A binder for this site on a peptidoglycan binding-like domain-containing protein from Rhodospirillales has to satisfy a mixed surface, made largely of loops, where aromatic rings sit among acidic, basic and small polar side chains. It must cover the rings without leaving nearby charges unpartnered.

The target sequence is: MPNLYQLKSSIDESASADEDDVLAVKTALNRIGYYDDPGWGISSYPDRNLFDAIQKFQTDFGLTSDRVMKPGGPTEKELAARSPIYRCVRCGGPHGGVYGPICHKCLEREQNS

The starting design, a 63-residue minibinder, is: SAAIEAFLRTPEMRRKLKRAYATPRGFFRLYDELVRMLGEEFARLFPDEDRLFVFYRAIEREQ

Every structure here is computed, and every gain, loss or tie is an estimate from calculation, not a measurement. Each variant is built on, and compared with, the incumbent, the best design so far. Substitutions are always in the binder.

Y21K replaces a tyrosine in helix 2 that lies against target Tyr45. The prediction is essentially unchanged, and the starting design stays. The lysine finds no steady partner, but binder Asp50 now touches Tyr45, which may compensate.

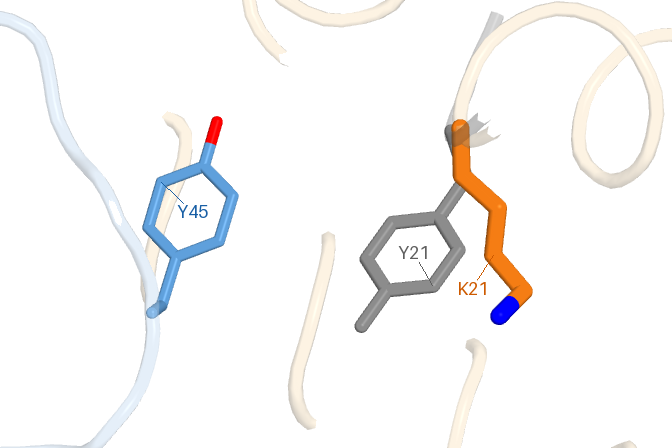
Y21K beside target Tyr45, with the old side chain gray, the new one orange and the target blue, as in all close-ups. Here and below, any dashes link polar atoms that lie close in one sampled model; the text goes by what most predictions agree on, which may be fewer bonds.

A20E+A22K+V54I changes two residues with no steady target contact, plus Ala22, which grazes target Ala15 and Ser16. The variant comes out level and is not kept. Glu20 and Ile54 stay uninvolved, while Lys22 makes a backbone hydrogen bond to Ser16, which needs no particular side chain.

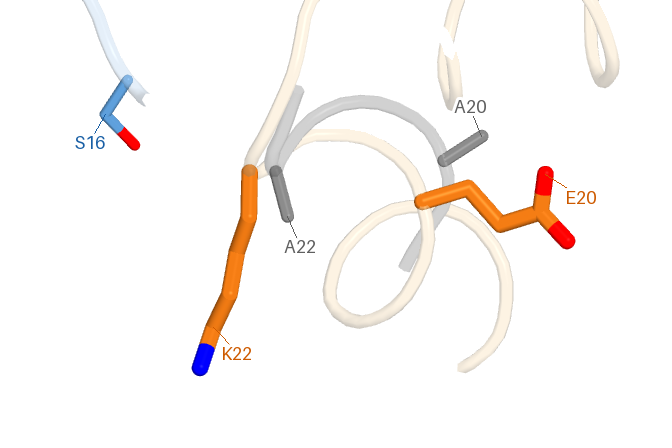
A22K and A20E, with target Ser16.

Y21K+F28V+R51I pairs the lysine substitution with changes to Phe28, which rests on target Glu13, Asp47, Arg48 and Phe51, and Arg51, which rests on target Trp40. The predicted gain is large, and this becomes the incumbent. Lys21 again has no steady contact, Val28 reaches only Arg48, and Ile51 stays on Trp40. Binder Phe27 gains a backbone hydrogen bond to Tyr45, hinting at a reseated interface, but no single substitution can be credited.

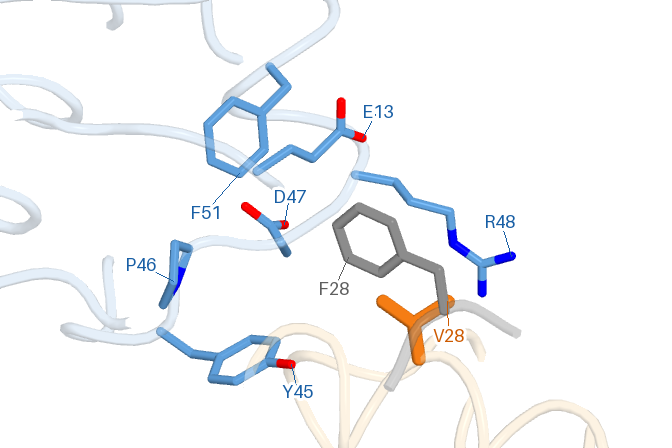
F28V among target Glu13, Asp47, Arg48 and Phe51.

P47A+E49I+F53I alters Pro47, which touches target Trp40; Glu49, which forms a salt bridge and a hydrogen bond with target Arg48; and Phe53, which covers target Ser43 and Tyr45. The modelled interface deteriorates sharply. No reliable binding arrangement emerges, plausibly because a charge pair and ring packing disappear together.

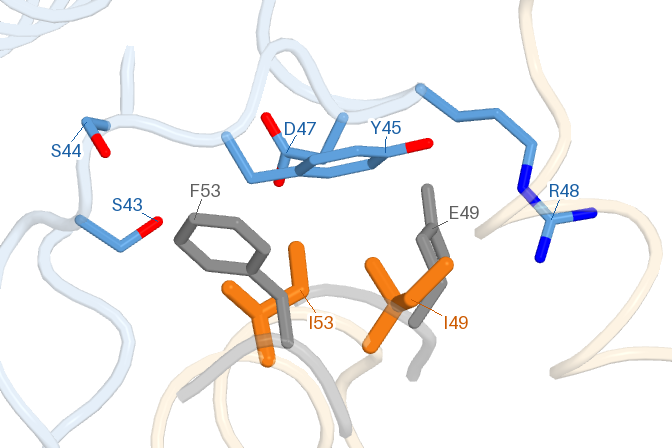
E49I and F53I on the earlier pose, with target Ser43, Tyr45 and Arg48.

In F27L+D50Q, the outgoing Phe27 lies on target Tyr45, while Asp50 pairs with target Lys26 and hydrogen-bonds to Trp40 and Ser43. Predicted binding is much weaker. Leu27 still touches Tyr45 but loses the backbone hydrogen bond. Gln50 hydrogen-bonds to target Lys26, Ser43 and Asp47 but, being neutral, cannot form the salt bridge. Either loss could be responsible.

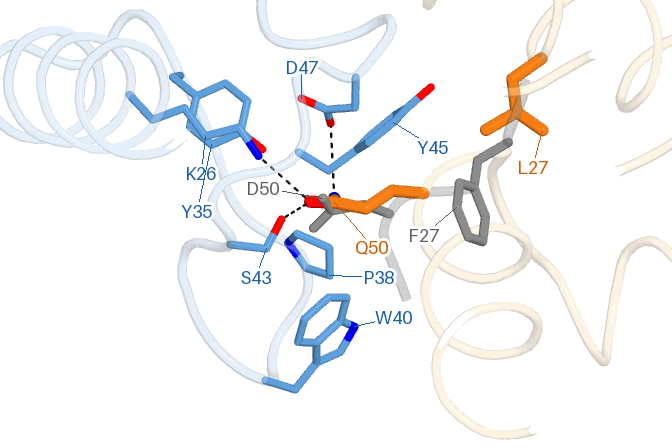
D50Q and F27L, with target Lys26, Trp40, Ser43 and Tyr45.

P24L+D48L+F53M replaces Pro24 against target Ala15, Asp48 against target Trp40, and Phe53 against target Ser43 and Tyr45. It falls far behind in the prediction, and its placement is uncertain. Exchanging a rigid proline and a flat ring for more flexible groups may spoil the fit.

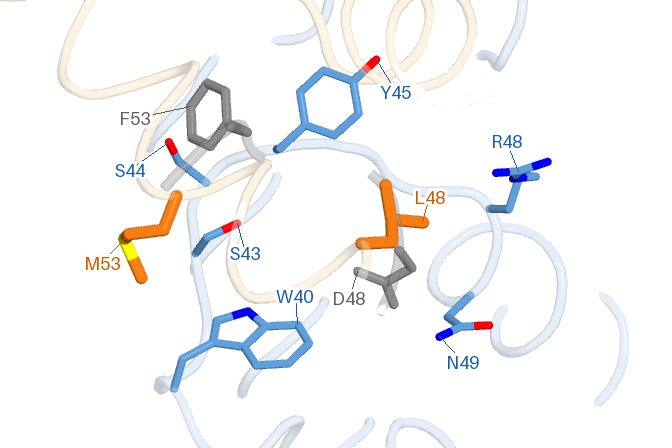
F53M and D48L on the earlier pose, with target Trp40, Ser43 and Tyr45.

D48H changes only that loop aspartate, which touches target Trp40 and sits near the like charge of target Asp47. The result is a large predicted loss, with no dependable pose. Removing the apparent repulsion does not pay, perhaps because aspartate helps shape the binder's loop or the ring fits poorly.

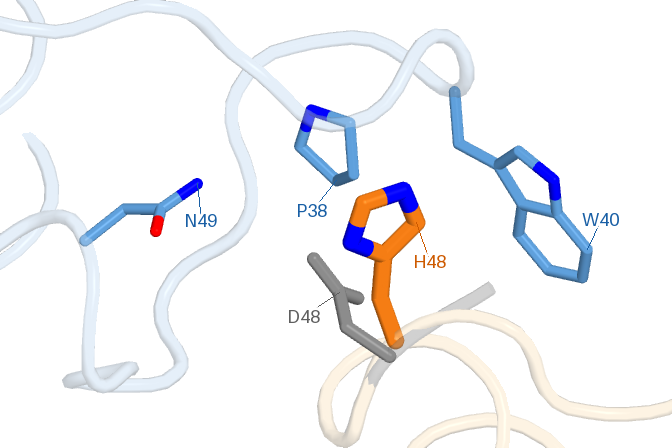
D48H, with target Pro38, Trp40 and Asn49.

T23I replaces a loop threonine that has no steady target contact in the incumbent. The variant scores below the incumbent. Isoleucine finds no partner either, and although binder Arg25 gains hydrogen bonds to the target backbone, it loses its salt bridge to Glu13, while binder Val28 leaves Arg48. The cost seems indirect.

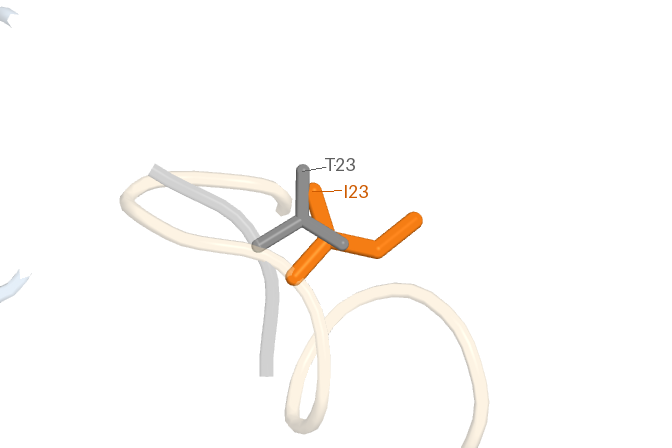
T23I, with no target residue close enough to draw.

I51R restores the original arginine where isoleucine touches target Trp40. Predicted binding is weaker. Arginine also lies on Trp40, and binder Thr23 regains target Ser14 and Ala15, but binder Phe27 loses its backbone hydrogen bond to Tyr45, a possible source of the loss.

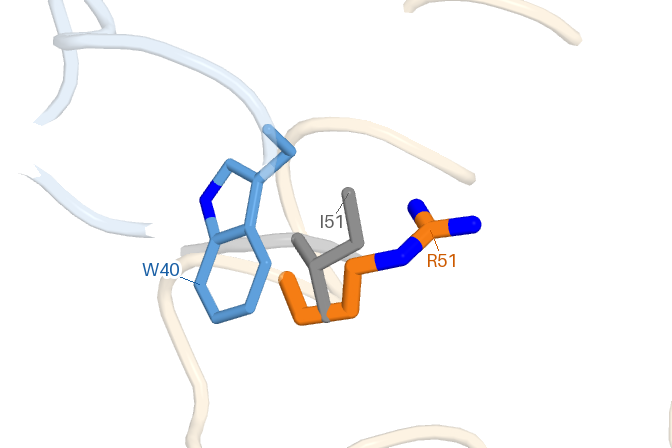
I51R beside target Trp40.

F27I+Y31Q+D50E changes Phe27 on target Tyr45, Tyr31 at the edge of target Arg48, and Asp50 among target Lys26, Trp40 and Ser43. It scores far below the incumbent and cannot be placed with confidence. Glutamate keeps the charge, but its extra length may misalign the hydrogen bonds; losing the binder's rings could matter as much.

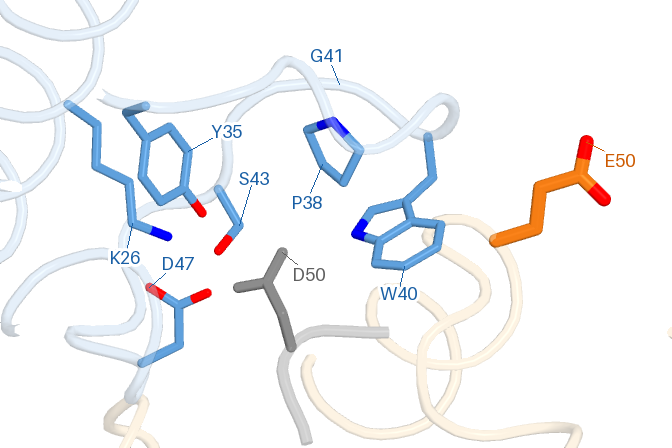
D50E on the earlier pose, with target Lys26, Trp40 and Ser43.

T23I+I51R combines two earlier substitutions, at the unengaged Thr23 and at Ile51 on target Trp40. The modelled interface improves, and the pair is carried forward. Ile23 now packs against target Ser14 and Ala15, Arg51 holds Trp40, and binder Lys21 and Ala22 make backbone hydrogen bonds to Tyr45 and Ser16. Each substitution lost alone, so arginine may favor a seating in which isoleucine can reach the target loop.

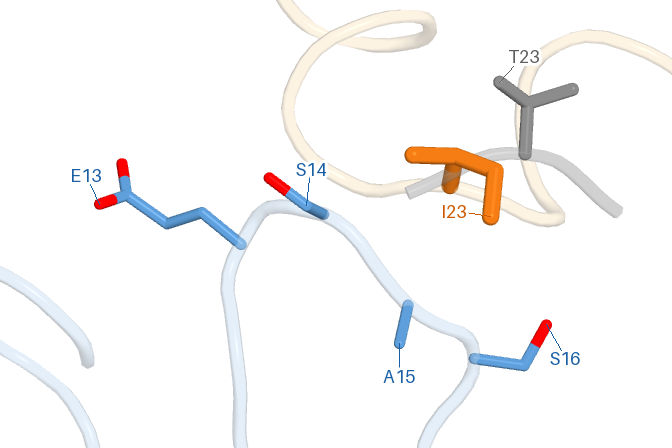
T23I with the old binder overlaid on the new pose, beside target Ser14, Ala15 and Ser16.

D32Y removes a helix 3 aspartate that forms a salt bridge with target Arg48. Predicted binding is far weaker. Tyrosine makes no steady contact, and binder Ile23 comes off Ser14 and Ala15, suggesting that the charge pair helps position the whole binder.

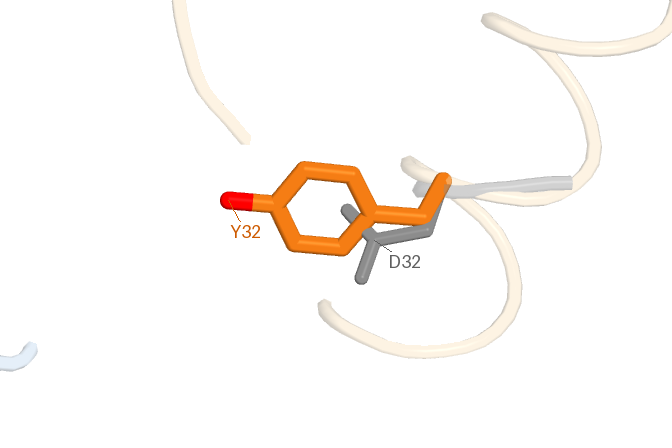
D32Y with the old binder overlaid on the new pose and no target residue close enough to draw.

R25E+V28R+D50E replaces Arg25, which binds target Glu13 and Ser14; Val28, which touches target Arg48; and Asp50, the partner of target Lys26. A large predicted loss follows, without a trustworthy pose. Repulsion is a likely contributor, since the changes would put an acid beside Glu13 and a base beside Arg48.

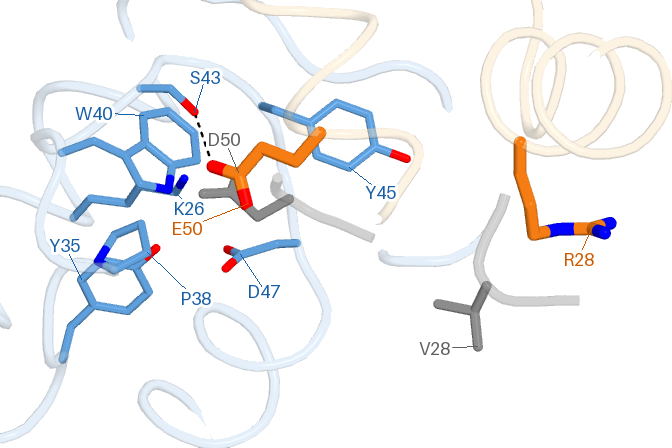
D50E and V28R, with target Lys26, Trp40, Ser43 and Asp47.

I23L+P24L+F27I changes Ile23 on target Ser14 and Ala15, Pro24 on target Glu13, Pro46 and Phe51, and Phe27 on target Tyr45. The variant comes out far behind in the prediction, with no settled placement. All the replacements are hydrophobic, so shape probably matters here beyond greasiness.

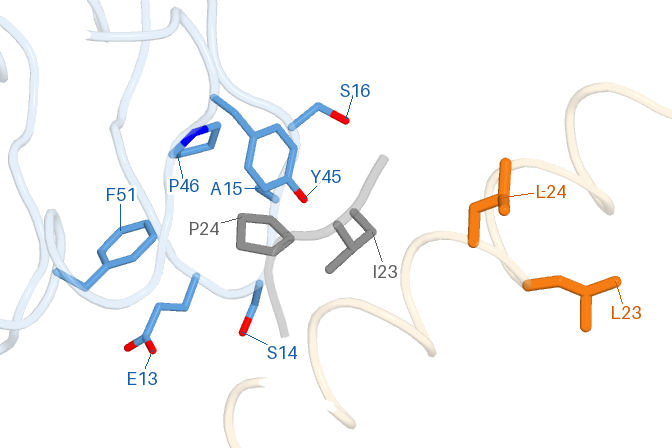
P24L and I23L on the earlier pose, with target Glu13, Ser14, Ala15, Pro46 and Phe51.

R25A+R57Y takes away arginines that form salt bridges with target Glu13 and Glu19, respectively. The modelled interface deteriorates greatly, leaving the pose in doubt. Neither replacement can balance an acid, which may explain the loss, though their shares are unknown.

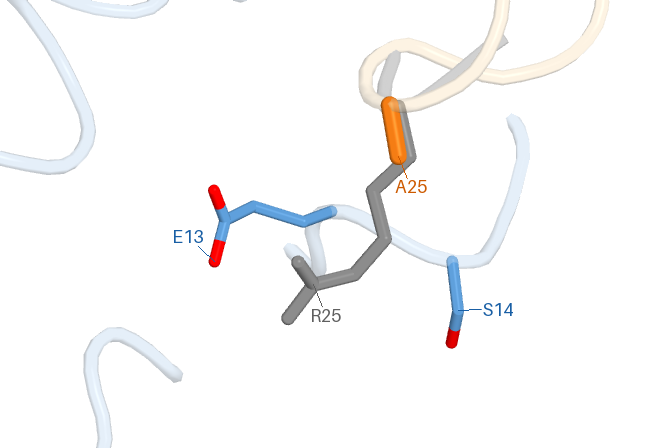
R25A, with target Glu13 and Ser14.

I23T+F53S puts small hydroxyl side chains in place of Ile23, on target Ser14 and Ala15, and Phe53, on target Ser43 and Tyr45. The predicted loss is large, and no convincing complex forms. Threonine was tolerated in earlier designs, which casts suspicion on the missing ring without isolating it.

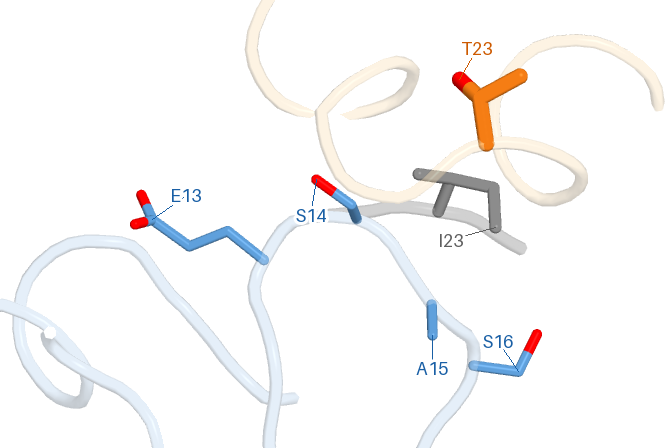
I23T on the earlier pose, with target Ser14, Ala15 and Ser16.

V28F returns phenylalanine to a position where valine touches only target Arg48. It comes out ahead in the prediction and becomes the incumbent. The ring spans target Glu13, Asp47, Arg48 and Phe51, probably filling space that valine leaves open. The earlier gain that included F28V therefore need not reflect any preference for valine.

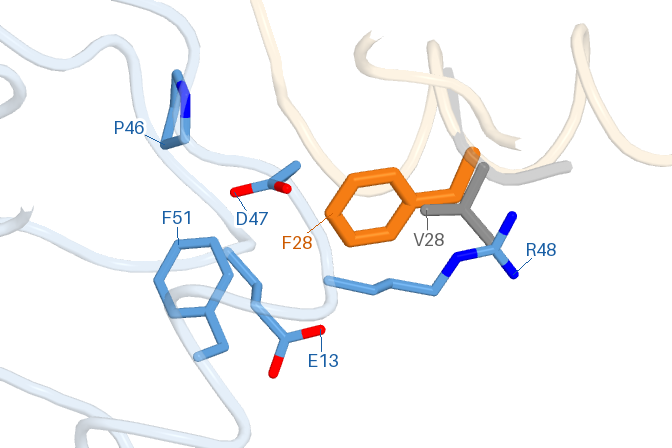
V28F among target Glu13, Asp47, Arg48 and Phe51.

K21M+F28E+P47E replaces that ring, along with Lys21 on target Tyr45 and Pro47 on target Trp40. It scores far below the incumbent. The binder shifts: Glu28 pairs with Arg48 but abandons the ring's other partners, Met21 has no steady contact, and Glu47 stays on Trp40. The new salt bridge apparently cannot repay the lost packing.

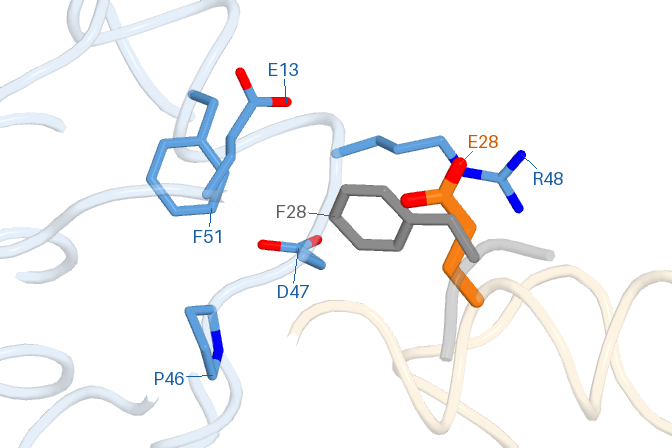
F28E among target Glu13, Asp47, Arg48 and Phe51.

A22G removes the methyl group from a residue whose backbone hydrogen-bonds to target Ser16. Predicted binding is much weaker. Glycine only brushes Ala15 and Ser16, and neighboring binder Lys21 loses Tyr45. Since lysine was tolerated here in an earlier background, glycine's flexibility may be the problem, loosening the end of helix 2.

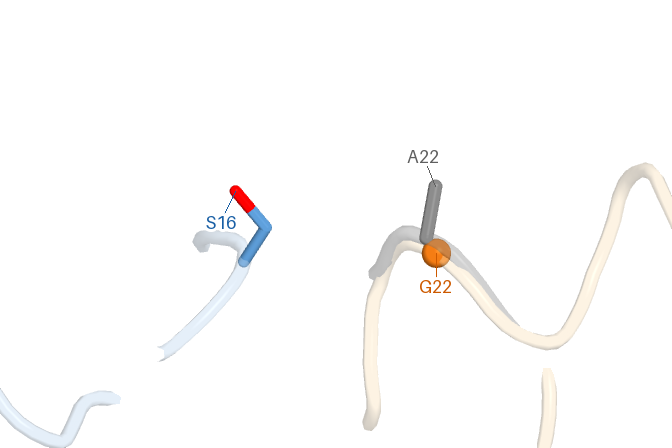
A22G beside target Ser16.

The best design overall is the incumbent established by V28F: SAAIEAFLRTPEMRRKLKRAKAIPRGFFRLYDELVRMLGEEFARLFPDEDRLFVFYRAIEREQ

With positions 28 and 51 back to their original residues, it differs from the start only by Y21K+T23I. It scores far above the start, and its modelled interface is a confident one.

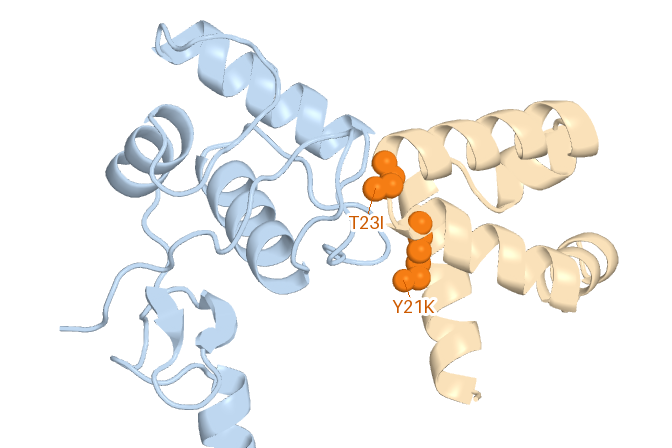
The final complex, with the target pale blue, the binder pale orange and side chains that differ from the start as orange spheres.

The predictions favor a binder with well-fitted packing groups: Phe28 across target Arg48 and Phe51, Pro24 against target Pro46 and Phe51, Phe27 and Phe53 on target Tyr45, and Ile23 on target Ser14 and Ala15, provided Arg51 lies on Trp40. Around these they favor complementary charges, with Asp32 and Glu49 at target Arg48, Asp50 at target Lys26, Arg25 by target Glu13 and Arg57 at target Glu19. Lys21 and Ala22 supply backbone hydrogen bonds, and loop residues Pro47 and Asp48 help cover Trp40. Single substitutions directly support Ala22, Phe28, Asp32 and Asp48, while most other preferences rest on grouped changes. The predictions disfavor glycine at 22, histidine at 48, removing or reversing paired charges, and trading the rings at 27 and 53 for smaller or more flexible side chains.